The first residue to look at on this target is a phenylalanine. It sits in a helix and is the only phenylalanine in the site, while most of its neighbours belong to strands. The target is a DUF424 domain-containing protein from an unclassified member of the Candidatus Altiarchaeales, and the sequence used may be one domain of it. The binder is a nanobody.

Target sequence: MVYTKIHRSGGEVLLAVCDKEIVGEKLGDKDLVLEVKESFYKGDLIGIDEAIGLMENATIVNMVGNRIVAAAVDAGIITEKNTMEISGVKHAQIAFMI

Starting binder sequence: QVQLQESGGGLVQAGGSLTLSCAVSGLSFFYNLRGWFRQAPGKEREFVAAINLEDGSTYYTDSVKGRFTISRDNAKNTVFLQMNSLKPEDTAVYYCAAGIGIGVPNPSNPGRYNYWGQGTQVTVSS

Computed backbone of the complex, before any changes:
């Protein structure tokens, strides 16, 4: 299960996704912190396959979590080049051409 | 159409000051990270400074701390780099960049920036 939240502005659709278990956490250390903010990520709680389906309608996808990132790579939505890791947790962000 | 336009570069003597500007148009508010990078001849592009427009957090590479200040004018969608106490080693083409700042763990990584300006030359003479 993953949290999903849709943000809209100026014709852009940003889908924020995070694995359920990491929402609200701060990852990293004093110099580099990724905060998995509830206000940005915590929307609908859905299955990973459903979340992958929502990415087809987004212009930007921001995802945090090893489960959702692995699924997005397996689905061909992103490549390993699009990912990075902080404190053992993968993050990926991609903007599609509009 | 997305545009990032740098200005304010030029020739200045060591110890002098310059203010660079970067005017941004055509980006949604999701692109709330602004960065300055520079590239000297024969060197790789390096991080200088960044600002997150959402919370105002600023970041600087060590060699410019205390000399350079990044700031913004949200009404004009413009960011500035105030460069004081300039040294010949600050000579470079300076690039403005924009990216999505939410969830950015490393603002010094150029891969976090989706849009880049054309660059403005800064030359510091001894």

Everything said here about structure or binding comes from a model's prediction; nothing was measured at the bench. Numbering runs straight along each chain, so the binder positions are not standard antibody numbers.

That phenylalanine is Phe40. Around it the target offers a mixed surface: nonpolar strand residues such as Leu14, Leu34, Ile60 and Ile86, polar or charged ones such as Ser9, Glu12, Glu35 and Gln93, and loop residues including Asp31, Lys37 and Ile98. Each step below changes one or two binder residues in the parent, meaning the best design so far.

## Step 1: P105W + R112L

Annotation for the binder: P105W + R112L is predicted to make it bind the target better than the starting design. Both positions are in CDR3. The start has no dependable modelled placement, so there are no old contacts to compare. In the new model, Trp105 lies against the target's Val33 and pairs with it backbone to backbone, while Leu112 rests on Met84. A likely reason is that two nonpolar side chains suit these nonpolar neighbours, though the pair can't be split. Both replacements carry forward.

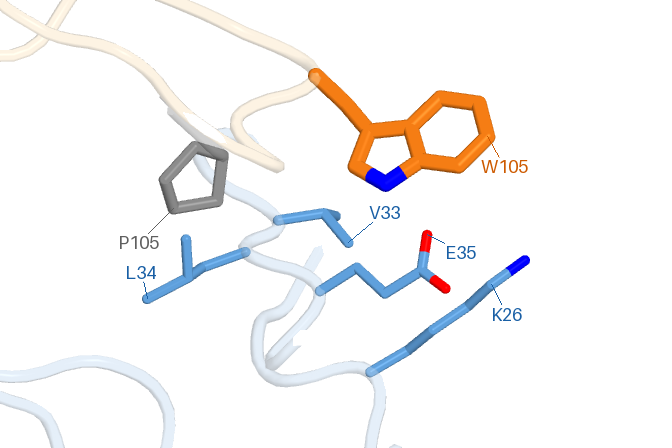
Close-up of P105W near target residues Lys26, Val33, Leu34 and Glu35, with the old side chain gray, the new one orange, the target's residues blue, and the old binder laid onto the new pose. Here and below, any dashes link polar atoms that lie close in one sampled model; the text counts only contacts that most of the models share.

## Step 2: G111R

The short version for G111R: likely better binding than the parent. Gly111, in CDR3, has only a marginal contact with the target's Met84. Arg111 lies along Lys81 and Met84, and its side chain hydrogen-bonds to the backbone of Lys81 and Thr83. Elsewhere, Val104 gains Leu34 and Ile100 loses its packing on Gln93. The gain probably comes from a long polar side chain reaching backbone that glycine cannot. G111R joins the parent.

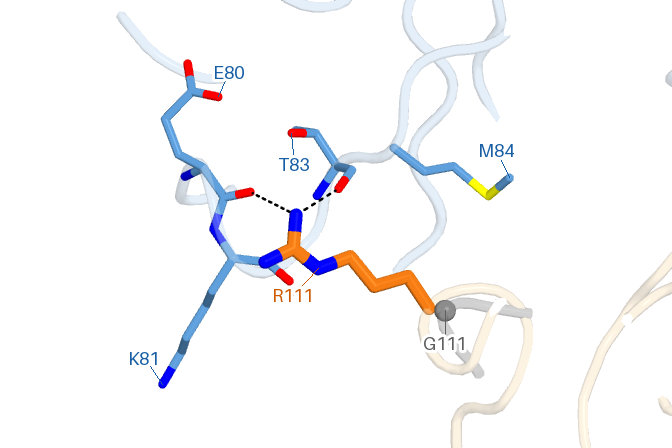
Close-up of G111R with target residues Glu80, Lys81, Thr83 and Met84.

## Step 3: I100V

Binding after I100V is predicted to be weaker than the parent's. In CDR3, Ile100 sits against the target's Ile60 and makes a backbone hydrogen bond to Gln93. Val100 touches Gln93 but loses both of those contacts. Val104 also leaves Leu34, and Leu112 drops its backbone bond to Gln93. Valine is the smaller side chain, which may be why it no longer fills the space by Ile60. The parent keeps Ile100.

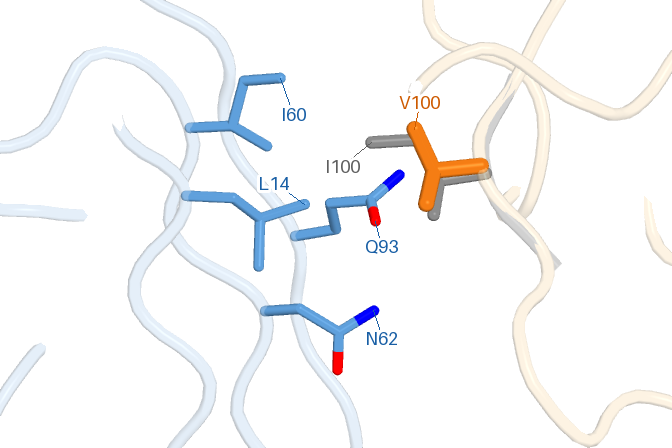
Close-up of I100V with target residues Leu14, Ile60, Asn62 and Gln93.

## Step 4: G103I

Annotation for the binder: G103I is predicted to make it bind the target worse than the parent does. Gly103, in CDR3, pairs backbone to backbone with the target's Glu35. Ile103 swaps that pairing for packing on Leu34 and His91. Contacts from Val104 to Leu34, Asn106 to Asp31 and Asn109 to Met84 disappear too, although Ile100 picks up Gln93. The added bulk plausibly keeps the loop from pairing with Glu35. Gly103 stays.

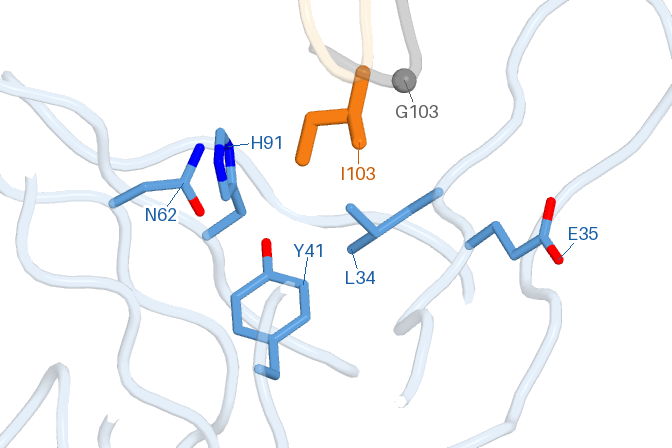
Close-up of G103I with target residues Leu34, Glu35, Tyr41, Asn62 and His91, the old binder laid onto the new pose.

## Step 5: F30K + N114H

The short version for F30K + N114H: likely much worse binding than the parent. Phe30, in CDR1, is surrounded by the target's His7, Arg8, Ser9, Glu12, Leu14 and Ile60. Asn114, in CDR3, hydrogen-bonds to Gln93. With both replaced, the model finds no placement it can trust, so there are no new contacts to read. A charged lysine is probably a poor substitute for an aromatic ring beside Leu14 and Ile60, but the share due to N114H is unknown. Neither replacement is kept.

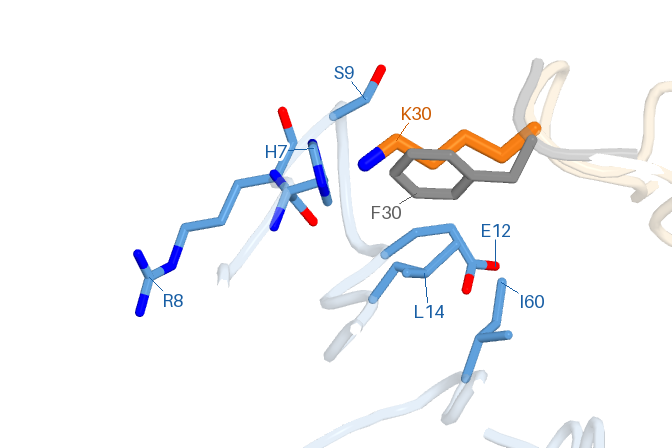
Close-up of F30K with target residues His7, Arg8, Ser9, Glu12, Leu14 and Ile60.

## Step 6: I100Y + I102F

Binding after I100Y + I102F is predicted to be much weaker than the parent's. Both residues are in CDR3. In the parent, Ile100 covers the target's Ile60 and bonds through its backbone to Gln93, and Ile102 sits on Phe40. The double variant has no trustworthy pose. Two larger aromatic side chains may simply be too much for the space, but the model doesn't show which one matters more. Both isoleucines remain.

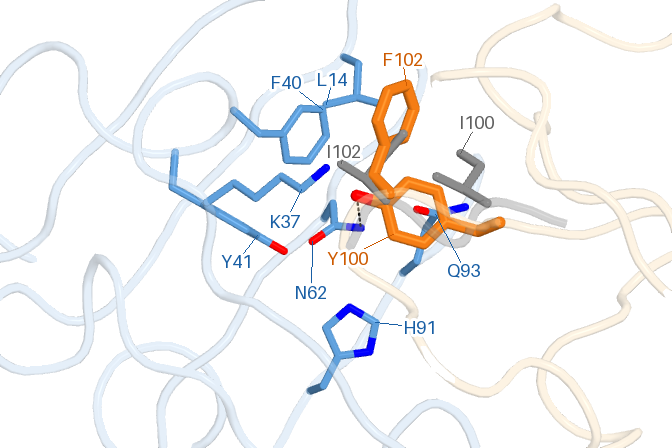
Close-up of I100Y + I102F with target residues Leu14, Lys37, Phe40, Tyr41, Asn62, His91 and Gln93.

## Step 7: G103S

Annotation for the binder: G103S is predicted to make it bind the target worse than the parent. This is the CDR3 glycine again, which pairs through its backbone with the target's Glu35. Ser103 turns to Tyr41 instead, packing on it and hydrogen-bonding to it, and the whole pose shifts. Trp105 gains Leu34 and Met84 but loses its backbone pairing with Val33. Even a small side chain may crowd this spot, as isoleucine seemed to. Gly103 stays in the parent.

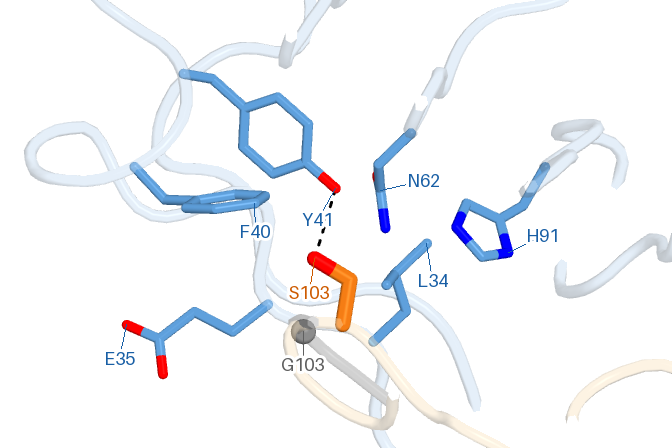
Close-up of G103S with target residues Leu34, Glu35, Phe40, Tyr41, Asn62 and His91, the old binder laid onto the new pose.

## Step 8: N106A

The short version for N106A: likely better binding than the parent. Asn106, in CDR3, packs on the target's Asp31 and hydrogen-bonds to its backbone. Ala106 gives that up and rests on Met84. Meanwhile the binder's Tyr59 moves onto Asp31, Ile100 regains Gln93, and Ile102 forms a backbone hydrogen bond to Asn62; Leu112 loses its own to Gln93. A small nonpolar side chain probably sits more easily by Met84 than a polar one. Ala106 goes into the parent.

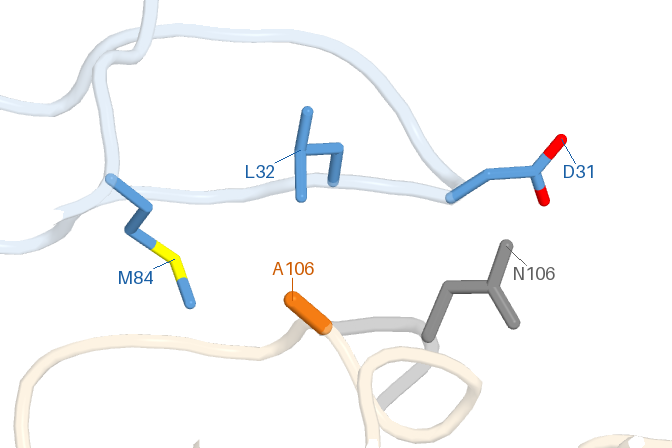
Close-up of N106A with target residues Asp31, Leu32 and Met84, the old binder laid onto the new pose.

## Step 9: F29L + L112F

Binding after F29L + L112F is predicted to be weaker than the parent's. In CDR1, Phe29 packs on the target's Ser9, while Leu29 makes only slight contact there. In CDR3, position 112 stays on Met84 with either side chain. Tyr59 loses Asp31, Ile100 loses its backbone bond to Gln93, and Asn109 loses Met84; Val104 gains Ile86. Leucine's lack of an aromatic ring may explain the thinner contact at Ser9, but the two effects can't be separated. The parent is unchanged.

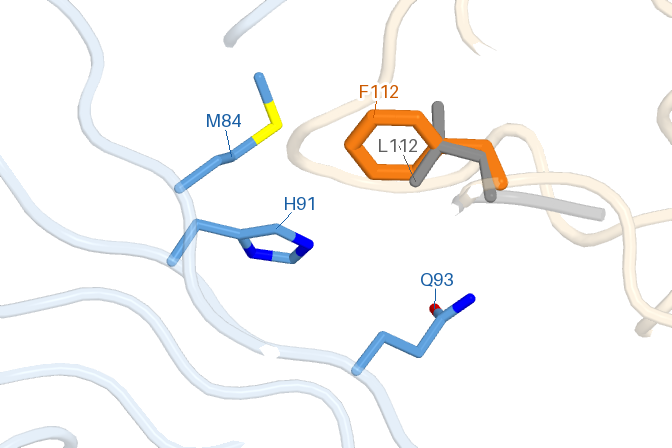
Close-up of L112F with target residues Met84, His91 and Gln93.

## Step 10: S28A + F29N

Annotation for the binder: S28A + F29N is predicted to make it bind the target better than the parent. These are neighbours in CDR1. Ser28 touches the target's Glu12, and Ala28 touches both Ser9 and Glu12. Phe29 packs on Ser9, whereas Asn29 makes a backbone hydrogen bond to it. Val104 gains Ile86, at the cost of Phe30's contact with Arg8 and Arg111's with Asn82. A polar residue plausibly suits Ser9 better than a greasy one, though the pair shares the credit. Both replacements are carried forward.

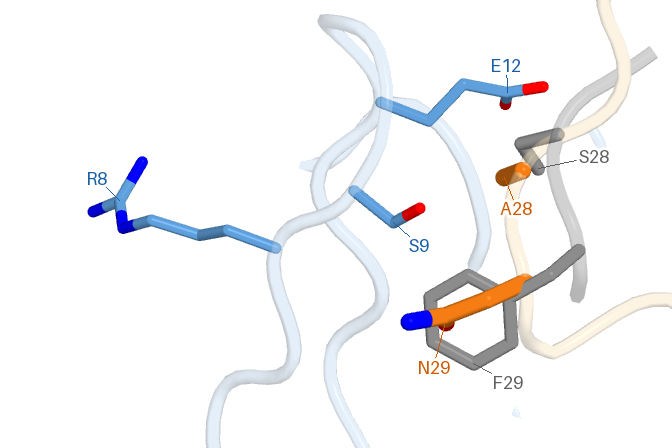
Close-up of S28A + F29N with target residues Arg8, Ser9 and Glu12.

## Step 11: I102F + N114L

The short version for I102F + N114L: likely worse binding than the parent. In CDR3, Phe102 keeps everything Ile102 has: packing on the target's Phe40 and backbone hydrogen bonds to Asn62 and His91. Leu114 trades Ile98 for Ile60 and Ala95. There are even gains, with Tyr31 reaching Glu12 and Glu54 forming a salt bridge with Lys37, against one loss, Asn109 on Met84. These contacts don't explain the drop. The parent keeps Ile102 and Asn114.

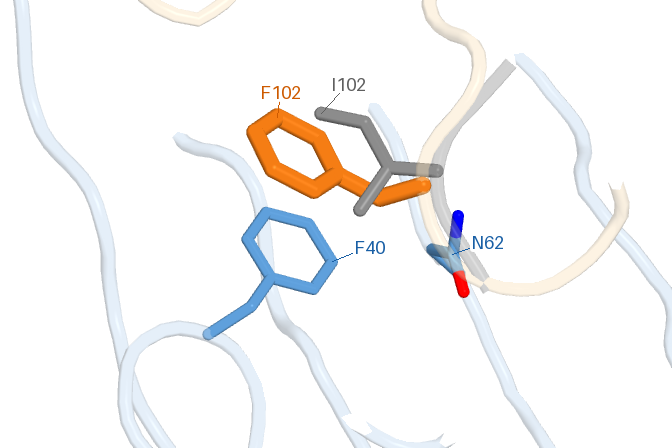
Close-up of I102F with target residues Phe40 and Asn62.

## Step 12: I102L + L112F

Binding after I102L + L112F is predicted to be much weaker than the parent's. Leu102 still rests on the target's Phe40 but loses the backbone hydrogen bonds to Asn62 and His91 that Ile102 makes. Phe112 gains firm packing on Met84 and His91, where Leu112 has only light contact with Met84 and Gln93. Ile100 lets go of Gln93 entirely. The lost hydrogen bonds may outweigh the added aromatic contact, but neither CDR3 replacement is isolated. Both are dropped.

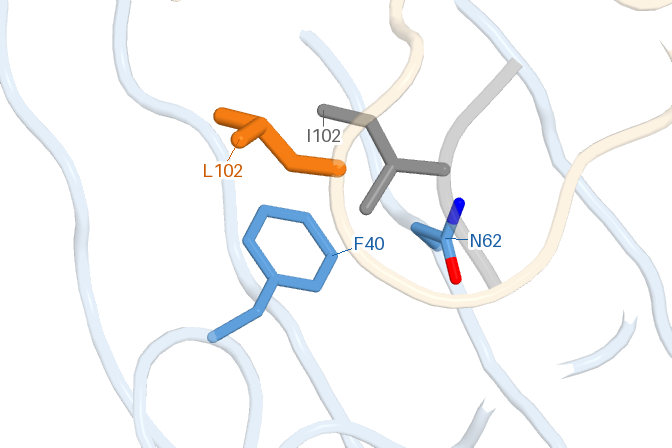
Close-up of I102L with target residues Phe40 and Asn62.

## Step 13: V104L

Annotation for the binder: V104L is predicted to make it bind the target much worse than the parent. Val104, in CDR3, packs on the target's Met84, Ile86 and His91. Leu104 loses all three and only grazes Leu32 and Val33. The loop around it changes as well: Gly103 stops pairing with Glu35, and Ile100 and Ile102 lose backbone hydrogen bonds to Gln93 and Asn62. Leucine is larger than valine, and that extra size may be what the loop can't absorb. Val104 stays.

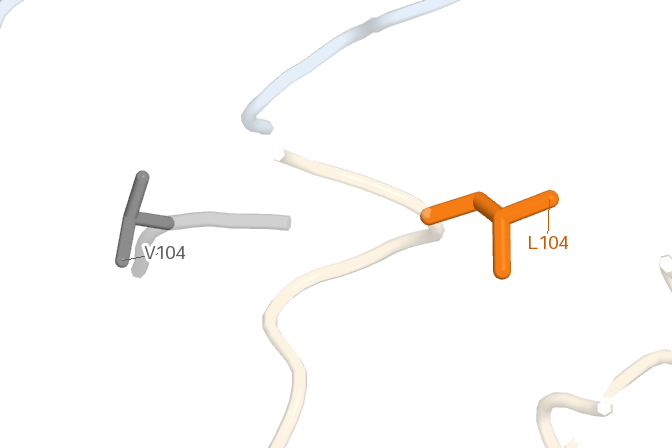
Close-up of V104L, the old binder laid onto the new pose, with no target residue close enough to be drawn.

## Step 14: I102F

The short version for I102F: likely worse binding than the parent. Made alone, the replacement leaves CDR3 position 102 on the target's Phe40 and still bonded through its backbone to Asn62, but the bond to His91 goes. Ile100 also loses its backbone hydrogen bond to Gln93, and Asn109 leaves Met84. Asn29 gains packing on Ser9. The larger ring may disturb its neighbours without winning new surface of its own. Ile102 remains in the parent.

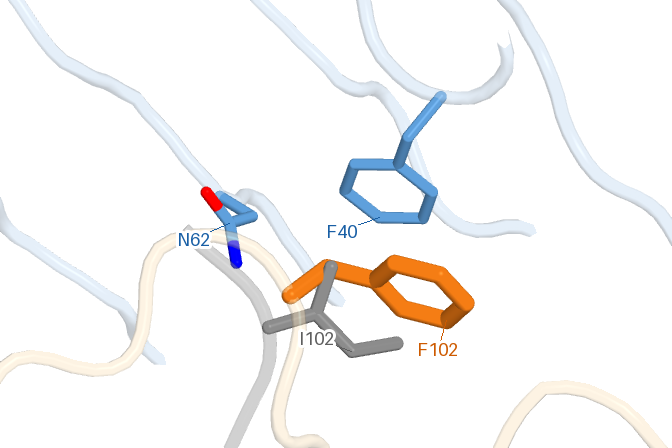
Close-up of I102F with target residues Phe40 and Asn62.

## Step 15: N29G + V104L

Binding after N29G + V104L is predicted to be much weaker than the parent's. In CDR1, Gly29 keeps the backbone hydrogen bond to the target's Ser9, as expected of a bond that needs no side chain. In CDR3, Leu104 again gives up Met84, Ile86 and His91 for a faint touch on Leu32 and Val33. V104L alone already does this much harm, probably through its size, so what N29G adds can't be told. The parent keeps Asn29 and Val104.

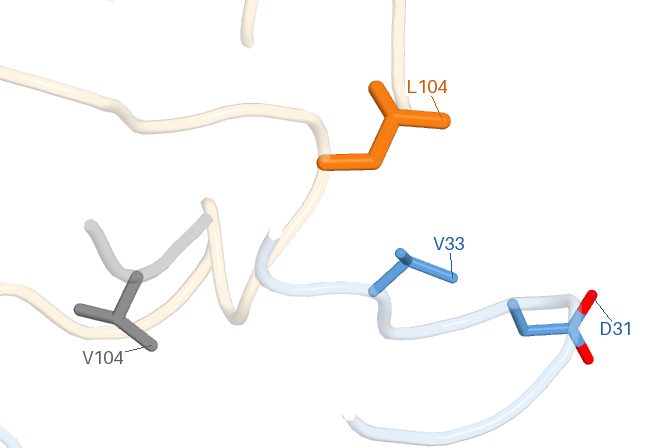
Close-up of V104L with target residues Asp31 and Val33, the old binder laid onto the new pose.

## Step 16: I102F + P107T

Annotation for the binder: I102F + P107T is predicted to make it bind the target better than the parent. Both are in CDR3. Ile102 packs on the target's Phe40 and hydrogen-bonds through its backbone to Asn62 and His91. Phe102 now spreads over Glu35, Lys37 and Phe40, and takes over the backbone pairing with Glu35 from Gly103. Pro107 has only a slight contact with Asp31, and Thr107 has no steady one. Glu54 gains a salt bridge with Lys37, while Ile100 gains Phe40 but loses its backbone bond to Gln93.

I102F alone is predicted to do worse, so the gain belongs to the combination. The larger ring perhaps pays off only when it covers more than Phe40. P107T is never tried alone. Both replacements join the parent.

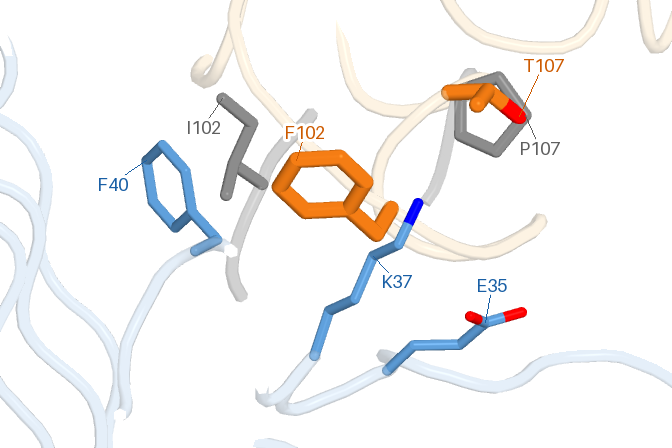
Close-up of I102F + P107T with target residues Glu35, Lys37 and Phe40, the old binder laid onto the new pose.

## Step 17: R111K + N114D

The short version for R111K + N114D: likely much worse binding than the parent. In CDR3, Lys111 keeps the side-chain hydrogen bond to the backbone of the target's Lys81 but loses Arg111's packing on Met84. Asp114 still rests on Ile98, as Asn114 does, and Phe102 loses Glu35. A negative charge against nonpolar Ile98 may be unwelcome, but these modest changes don't account for so large a drop, and the two replacements aren't separated. Arg111 and Asn114 stay.

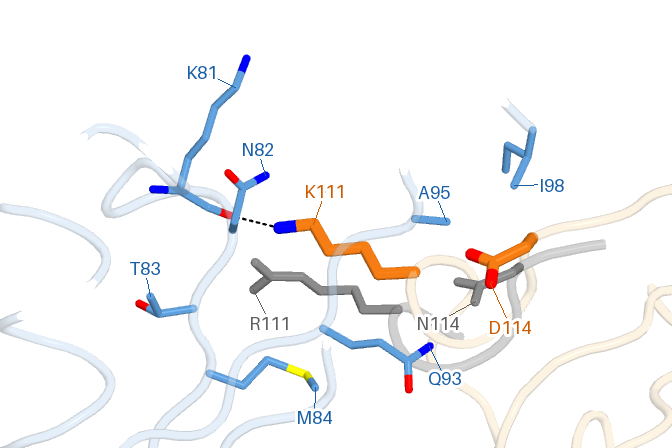
Close-up of R111K + N114D with target residues Lys81, Asn82, Thr83, Met84, Gln93, Ala95 and Ile98.

## Step 18: F102I + L112Q

Binding after F102I + L112Q is predicted to be much weaker than the parent's. In CDR3, Ile102 holds on to the target's Phe40 but loses Glu35 and Lys37, including the backbone pairing with Glu35. Gln112 merely brushes His91 and Gln93, where Leu112 packs on both and on Met84 and bonds through its backbone to Gln93. The Glu54 salt bridge with Lys37 goes too. Less nonpolar surface at both positions is a likely cause, with the shares unknown. The parent stands.

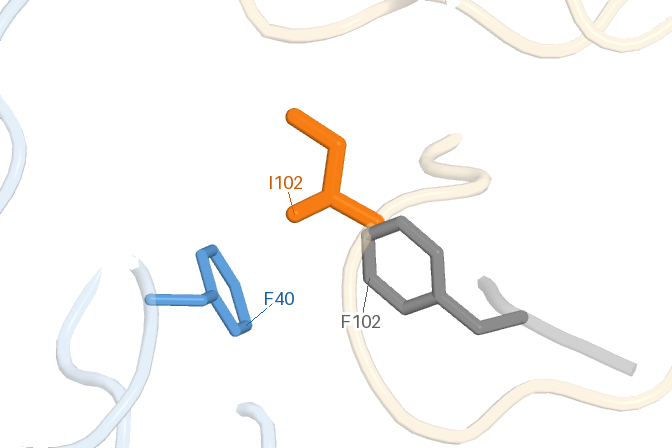
Close-up of F102I with target residue Phe40, the old binder laid onto the new pose.

## Step 19: F30Y + Y115F

Annotation for the binder: F30Y + Y115F is predicted to make it bind the target much worse than the parent. Phe30, in CDR1, packs on the target's His7, Ser9, Glu12, Leu14 and Ile60; Tyr115, in CDR3, packs on Ile98. The variant has no placement the model trusts. The hydroxyl added at position 30 may sit badly near Leu14 and Ile60, but Y115F could be equally to blame. Neither replacement is kept.

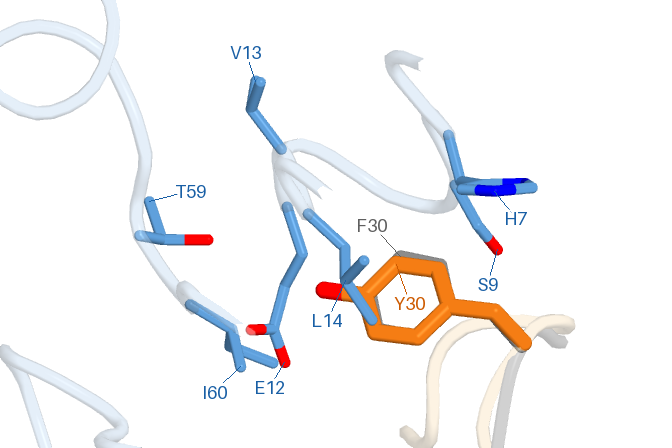
Close-up of F30Y with target residues His7, Ser9, Glu12, Val13, Leu14, Thr59 and Ile60, the variant laid onto the earlier design's pose.

## What this target wants from a binder

The best design overall is the parent from step 16, predicted to bind far better than the start, with a confidently modelled interface.

Final binder sequence: QVQLQESGGGLVQAGGSLTLSCAVSGLANFYNLRGWFRQAPGKEREFVAAINLEDGSTYYTDSVKGRFTISRDNAKNTVFLQMNSLKPEDTAVYYCAAGIGFGVWATSNPRLYNYWGQGTQVTVSS

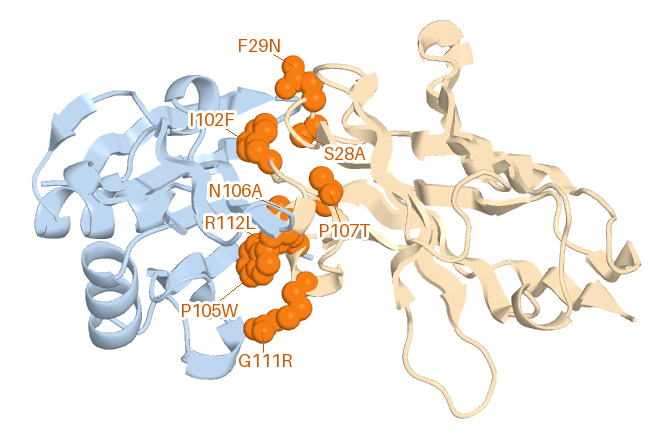
The whole final complex, with the target pale blue, the binder pale orange, and the side chains that differ from the start as orange spheres.

The predictions favor a binder that grips through CDR3 and is steadied by CDR1. At the centre, Trp105 covers a nonpolar patch from Leu32 to Leu34 along with Met84, Ile86 and His91, so a large aromatic side chain looks well placed. Beside it, position 104 favors valine; leucine does badly both times it appears. Position 103 favors glycine, since both side chains tried there are predicted to weaken binding.

Position 100 favors isoleucine: valine does worse, and tyrosine fails in a pair. Position 102 needs a nonpolar side chain for Phe40, but which one depends on context. Phenylalanine helps only alongside P107T, and going back to isoleucine, together with L112Q, is predicted to hurt.

At the edge, arginine at 111 reaches the backbone of Lys81 and also covers Met84. Leucine at 112 suits Met84, His91 and Gln93; phenylalanine and glutamine there appear only in losing pairs, so the case against them is suggestive. The same caution applies to Asn114 and Tyr115, which rest on Ile98. Alanine at 106 is favored over asparagine on its own evidence.

In CDR1, Phe30 fills a pocket of mixed character, and both replacements there, each made with another, leave no dependable pose. Next to it, Ala28 and Asn29 suit Ser9 and Glu12 as a pair. In short, the predictions favor nonpolar bulk over the central strands and polar reach at the rim, and they warn against extra bulk at 103 and 104 and, more tentatively, against charge at 30.